# Side-chain changes in a minibinder against DNA polymerase III subunit chi

The target is DNA polymerase III subunit chi from Rhodobacterales.

Target sequence: MGAVYFYHLTQHPLETTLPVLLQKAVAAGWRTEVRGTDAARMAWLDERLWVQQTDGFLPHALESEAEASESPVVLSTEPVDNVRCKMIVGGALVSAAEVQACERVCVLFDGHNPDATQAARDLWKTLTQSGCSAQYWSEESGKWTKKAEA

Starting binder sequence: ESLAEYRERADAIIQKFAKAIVKYGKENGLSQEQIEAMTLERFLIATSRAGIKVTEEWVLGRIRELVAELLAQ

In silico complex, binder last:
């Protein structure tokens, strides 16, 4: 509780890594928000997640859809109530209060985009200065390994 | 849970897969038959542990209807 995990995406795209994290959250019983900044990009991700379901069940909905309140995973650009986990993507922000209220918050950022990397660094500073614990994970070795914590 | 309730739950899931896979298939040059097969495969894998008691025959029939409708749009 009160922990944020920063995933530096360098070898696999968001749509490959995100489903793995979502499966783990759903298995833990955590209703999960996936938060981005651009509605069209979130709609694309919603469709991509359905196409990629080759190993398990990951029901999900856009926040605009009627079934969103009953879905274990909600894709959004606005805060979603009644979630225990948040996946922050596409440069979206998350508050220290949200991190403290959740079981887990994951920030997935594009390591090939310097602006995304800088935004993640800024968010790290903001959250840790506000008292959140944080971990930084990298796949540069070919495996996800923890590189830092605060 | 009745057969009608199982079919309603299955239909909701089929609609999600079909919408996504029809769009994917148009973008990637898949035939209607390939879209139907992919939709069926994804549905069966995703629901293998869900306890939704519907026949594969019924599911495929429903997929064919939905894919045809979506491609006609």

All structures and binding effects described here are predicted by computation, not measured by experiment.

## 1. Ala12 to Arg

Changing binder Ala12 to Arg weakens predicted binding. The alanine, on helix 1, has no steady contact with the target, and the mutant cannot be placed reliably, so the contacts do not explain the loss. The starting design remains the parent sequence, on which the next mutant is built.

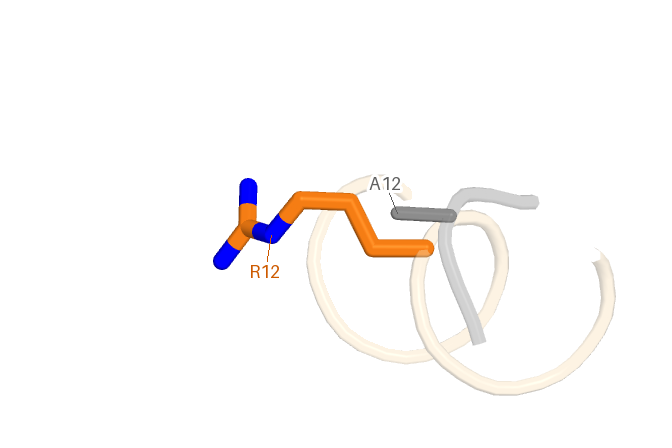
Ala12 to Arg, with the old side chain gray and the new one orange; target residues, blue in other close-ups, are too distant to appear. In every panel, a dashed line is a polar contact in that particular model; the text follows the consensus of the predictions, so the two can differ.

## 2. Lys16 to Leu

With binder Lys16 changed to Leu, predicted binding is much weaker. The helix 1 lysine lies against target Trp50 and forms salt bridges with Glu65 and Glu67. Leucine offers hydrocarbon but no charge, and losing those ion pairs may be why the mutant has no well-defined pose.

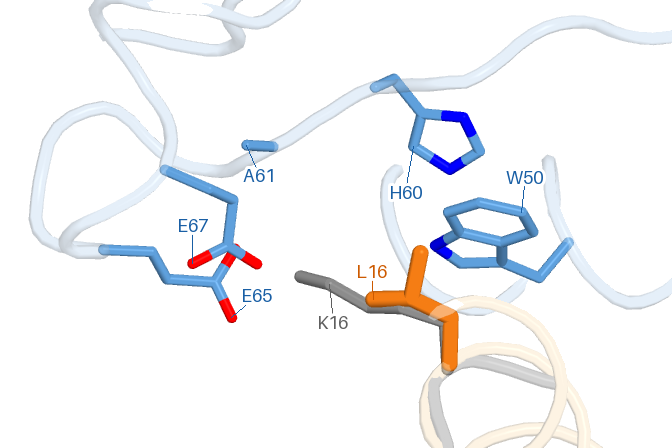
Lys16 to Leu, overlaid on the parent pose near target Trp50, Glu65 and Glu67.

## 3. Ala46 to Leu

The change of Ala46 to Leu, on binder helix 2, gives weaker predicted binding. Alanine's methyl group rests against target Phe57, whereas the mutant's placement is uncertain. In this parent's arrangement, there may be too little room for a branched side chain.

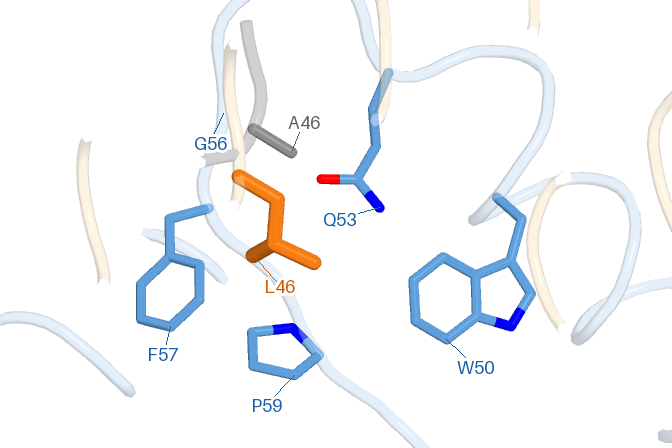
Ala46 to Leu beside target Trp50, Phe57 and Pro59.

## 4. Glu1 to Gln and Phe17 to Gly

This mutant combines Glu1 to Gln with Phe17 to Gly, and its predicted binding is weaker. Binder Glu1, in the terminal loop, makes no lasting target contact, while Phe17 on helix 1 meets target Trp50 and Gln53. No dependable pose emerges. The missing ring is the likelier cause, though this pair cannot separate the two effects.

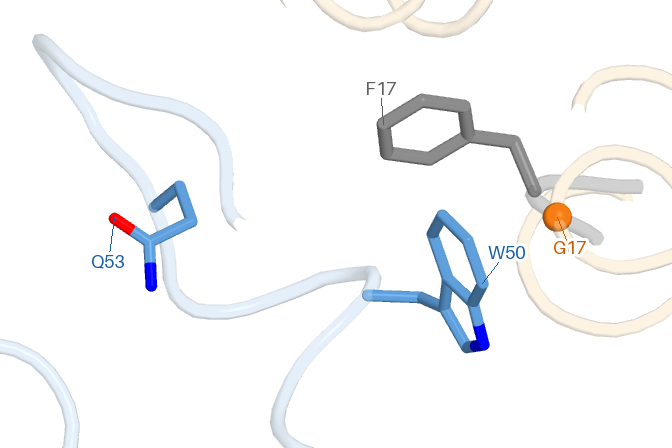
Phe17 to Gly beside target Trp50 and Gln53.

## 5. Phe17 to Gly

Made alone, the binder change Phe17 to Gly also weakens predicted binding, so the loss does not require Gln1. The complex is again poorly defined. Glycine removes the aromatic surface facing target Trp50 and Gln53, on which this parent sequence appears to depend.

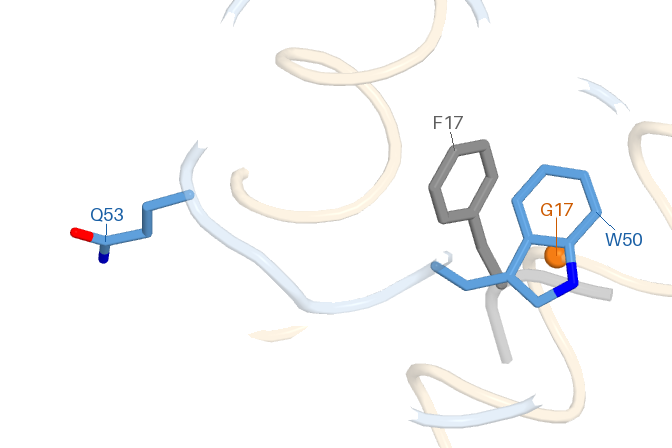
The single change Phe17 to Gly, with target Trp50 and Gln53.

## 6. Tyr24 to Asp

Predicted binding becomes much weaker on changing binder Tyr24 to Asp. The tyrosine, on helix 1, covers target Val51, and the mutant finds no convincing position. A short carboxylate is probably a poor substitute for a broad ring against this nonpolar side chain.

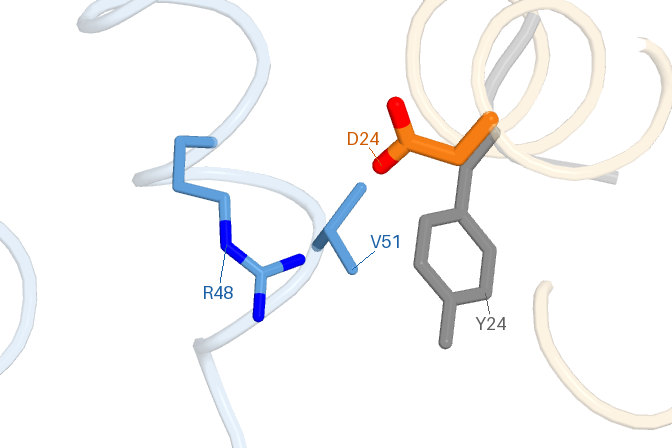
Tyr24 to Asp, overlaid on the parent pose near target Arg48 and Val51.

## 7. Lys16 to Gln and Phe17 to Trp

Together, the binder changes Lys16 to Gln and Phe17 to Trp make predicted binding far weaker. Neutral glutamine cannot reproduce the salt bridges to target Glu65 and Glu67, and tryptophan may crowd the site beside target Trp50 and Gln53. Without a trustworthy pose or either change tested alone, the blame cannot be divided.

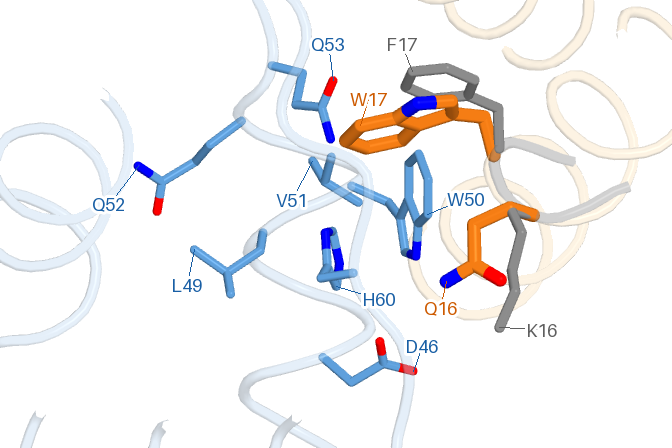
Lys16 to Gln and Phe17 to Trp, overlaid on the parent pose near target Asp46, Trp50 and Gln53.

## 8. Phe17 to Leu and Tyr24 to Ile

A binder carrying Phe17 to Leu and Tyr24 to Ile shows much weaker predicted binding. The original rings contact target Trp50, Gln53 and Val51, while the new contacts are unresolved. Both replacements are nonpolar, which suggests that size or shape matters at one or both positions.

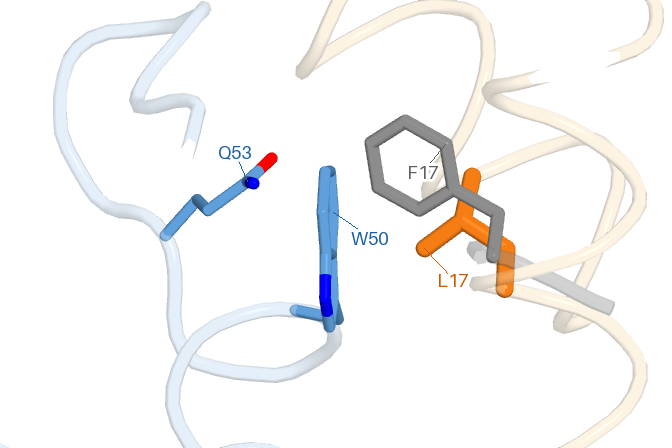
Phe17 to Leu beside target Trp50 and Gln53.

## 9. Ala20 to Asn

Changing binder Ala20 to Asn leaves predicted binding far weaker. The helix 1 alanine fits against target Glu47 and Trp50. Asparagine is larger and has an amide that needs hydrogen-bond partners, so a snug site may explain why the mutant cannot be docked with confidence.

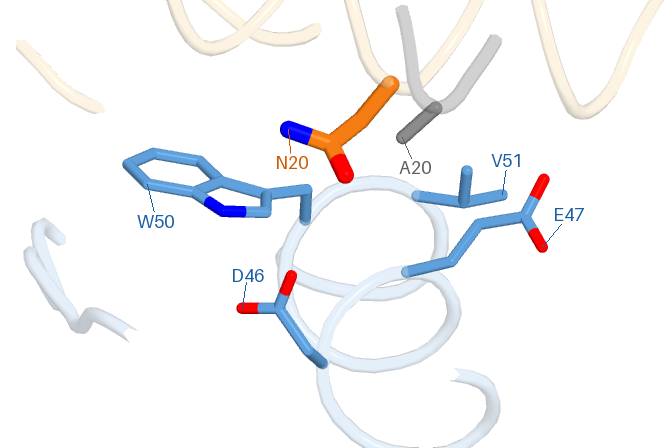
Ala20 to Asn among target Asp46, Glu47, Trp50 and Val51.

## 10. Arg49 to Tyr

With binder Arg49 changed to Tyr, predicted binding is much stronger. The helix 2 arginine has no steady partner, but tyrosine lies against target Phe57, Pro59 and Pro72. Its flat ring plausibly suits this aromatic and proline surface better than a flexible, charged chain does.

The pose also shifts. Binder Ile13 moves from target Phe57 to Glu67, and binder Met38 reaches target Val51. Binder Lys16 gives up target Trp50 and Glu67 and gains a salt bridge with Asp46. This mutant becomes the parent sequence.

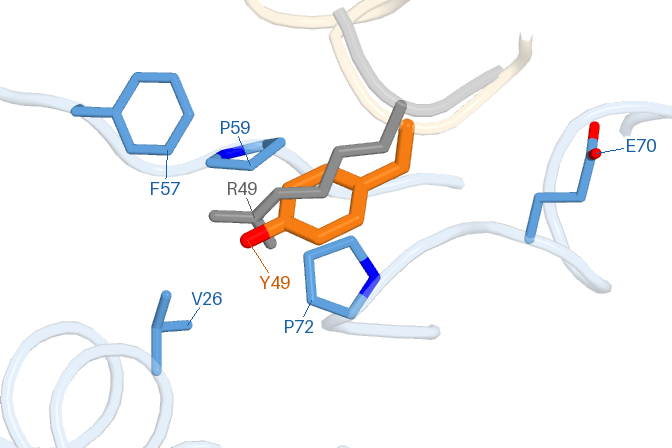
Arg49 to Tyr, with the old binder overlaid on the new pose near target Phe57, Pro59 and Pro72.

## 11. Ile14 to Ala and Phe17 to Gly

The helix 1 changes Ile14 to Ala and Phe17 to Gly give stronger predicted binding. Binder position 14 has no steady target contact before or after, and Gly17 only grazes target Trp50, where the ring had rested. Binder Ile13 and Ala20 now meet Trp50, and binder Arg9 forms a salt bridge with target Glu67. On helix 2, Ile45 and Ala46 lose target Trp50, and Ser48 loses target Phe57.

Gly17 was harmful in the starting design, so context matters. The shifted pose or the accompanying Ala14 may let helix 1 settle around Trp50 without the ring. Neither change can be credited alone, and both enter the parent sequence.

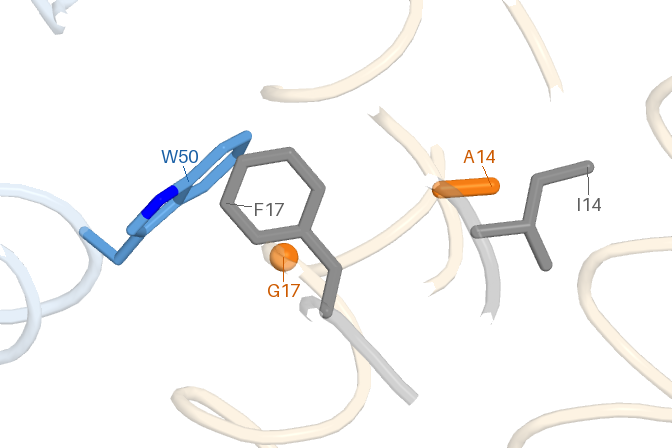
Ile14 to Ala and Phe17 to Gly, with target Trp50.

## 12. Arg42 to Glu

Much weaker predicted binding follows the change of binder Arg42 to Glu. From helix 2, arginine hydrogen-bonds to the target backbone at Trp50 and Gln53 and leans against Trp50 and Phe57. Glutamate is shorter and cannot donate hydrogen bonds to backbone carbonyls, a likely reason that no reliable complex is modelled.

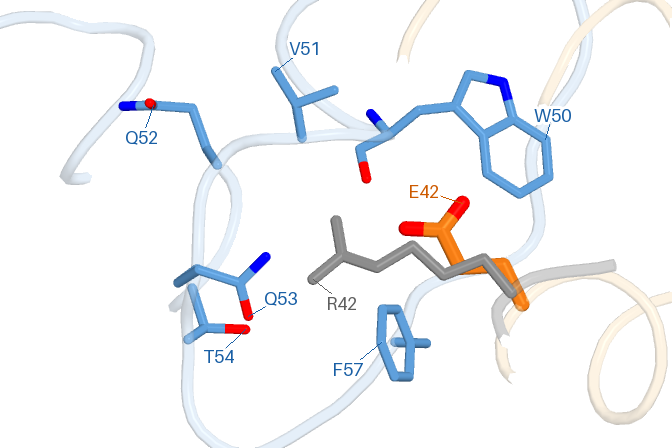
Arg42 to Glu near target Trp50, Gln53 and Phe57.

## 13. Ile21 to Val

Predicted binding is essentially unchanged by the binder change Ile21 to Val. The helix 1 isoleucine only brushes target Trp50 and Val51, and valine keeps a light touch on Val51. The lost carbon seems to contribute little, and the parent sequence retains Ile21.

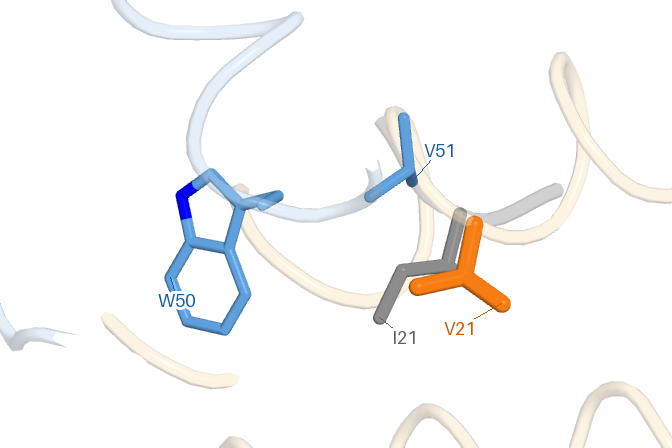
Ile21 to Val beside target Trp50 and Val51.

## 14. Ala20 to Lys and Arg42 to Tyr

Pairing Ala20 to Lys with Arg42 to Tyr makes predicted binding far weaker. Binder Lys20 still meets target Trp50 and adds a salt bridge with Glu47. Binder Tyr42 contacts target Trp50, Phe57, Leu58 and Pro59, but arginine's backbone hydrogen bonds are gone.

The pose moves, binder Arg9 and Lys16 find new polar partners, and binder Ile13 leaves target Trp50 and Glu67. The added contacts apparently fail to offset these losses, though either change could be responsible.

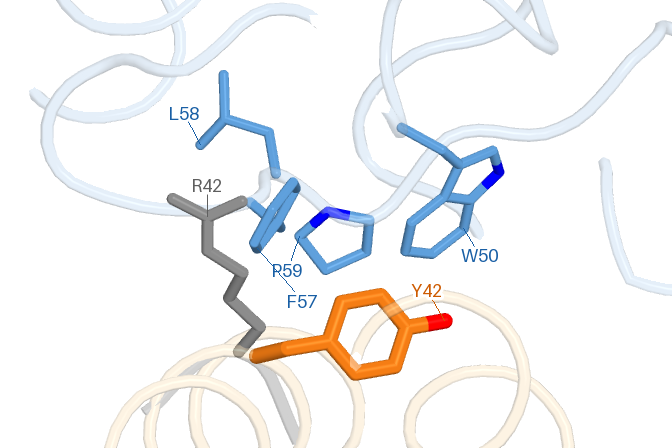
Arg42 to Tyr, with the old binder overlaid on the new pose near target Trp50, Phe57, Leu58 and Pro59.

## 15. Ala12 to Arg and Ala46 to His

The combination of Ala12 to Arg and Ala46 to His leaves predicted binding about the same. Binder Arg12 gains a salt bridge with target Glu67 as binder Arg9 loses its own, perhaps an even exchange. Where binder Ala46 touches target Pro59, histidine also reaches Trp50 and Phe57 and hydrogen-bonds to the His60 backbone. The separate effects are unknown, and neither change is kept.

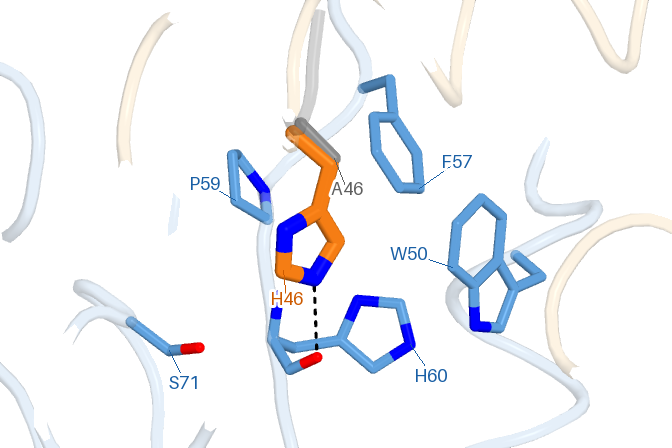
Ala46 to His among target Trp50, Phe57, Pro59 and His60.

## 16. Arg42 to Gly

On changing binder Arg42 to Gly, predicted binding is much weaker. The hydrogen bonds to the target backbone disappear, and only faint contact with Trp50 and Phe57 remains, although binder Ile21 now rests on Trp50. Because no negative charge is introduced here, the result suggests that arginine's own interactions matter. Glycine may also loosen the helix.

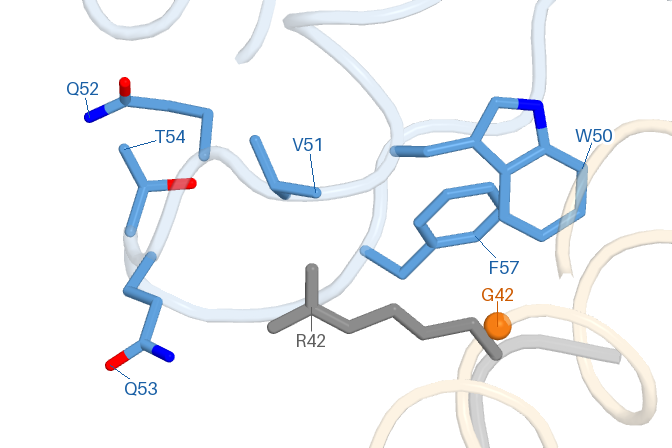
Arg42 to Gly near target Trp50, Gln53 and Phe57.

## 17. Ala46 to Phe

Changing binder Ala46 to Phe has no clear effect on predicted binding. The ring keeps target Pro59 and adds Trp50, Phe57, His60 and Glu67, so the contacts do not explain the lack of gain. Unlike leucine in the starting design, this large residue is tolerated, possibly because the pose has since shifted. The parent sequence keeps Ala46.

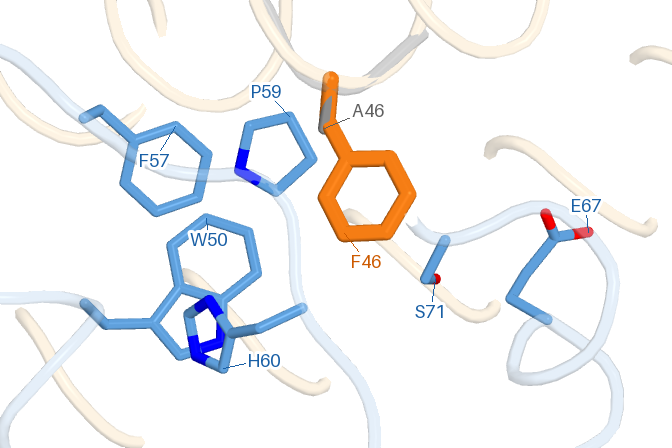
Ala46 to Phe among target Trp50, Phe57, Pro59, His60 and Glu67.

## What the target asks of a binder

The best design overall is mutant 11, which carries Ile14 to Ala, Phe17 to Gly and Arg49 to Tyr. Its interface is confidently modelled, and its predicted binding is much stronger than that of the starting design.

Final binder sequence: ESLAEYRERADAIAQKGAKAIVKYGKENGLSQEQIEAMTLERFLIATSYAGIKVTEEWVLGRIRELVAELLAQ

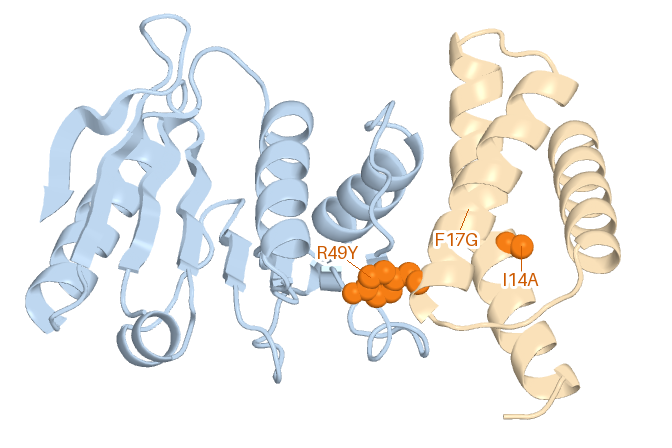
The final complex, with the target pale blue, the binder pale orange and the side chains that differ from the start as orange spheres.

On binder helix 2, the predictions favor tyrosine at position 49, against target Pro59 and Pro72, and arginine at 42, bonded to the target backbone at Trp50 and Gln53. Binder Met38, Ile45 and Ala46 add nonpolar contact across target Val51, Phe57 and Pro59.

On helix 1, they favor a small residue at 20 beside target Trp50, an aromatic ring at 24 over target Val51, and lysine at 16 facing target Asp46 and Glu65. Binder Arg9 and Lys23 pair with target Glu67 and Glu47, and binder Ile13 meets target Trp50, though these three are never varied.

The predictions disfavor replacing Arg42, neutralizing Lys16, enlarging Ala20 or putting an acid at 24. Extra bulk at 46 brings no predicted gain, and glycine at 17 is favored only in the company of Ala14 and Tyr49, so each choice is best judged in the pose where it will be used.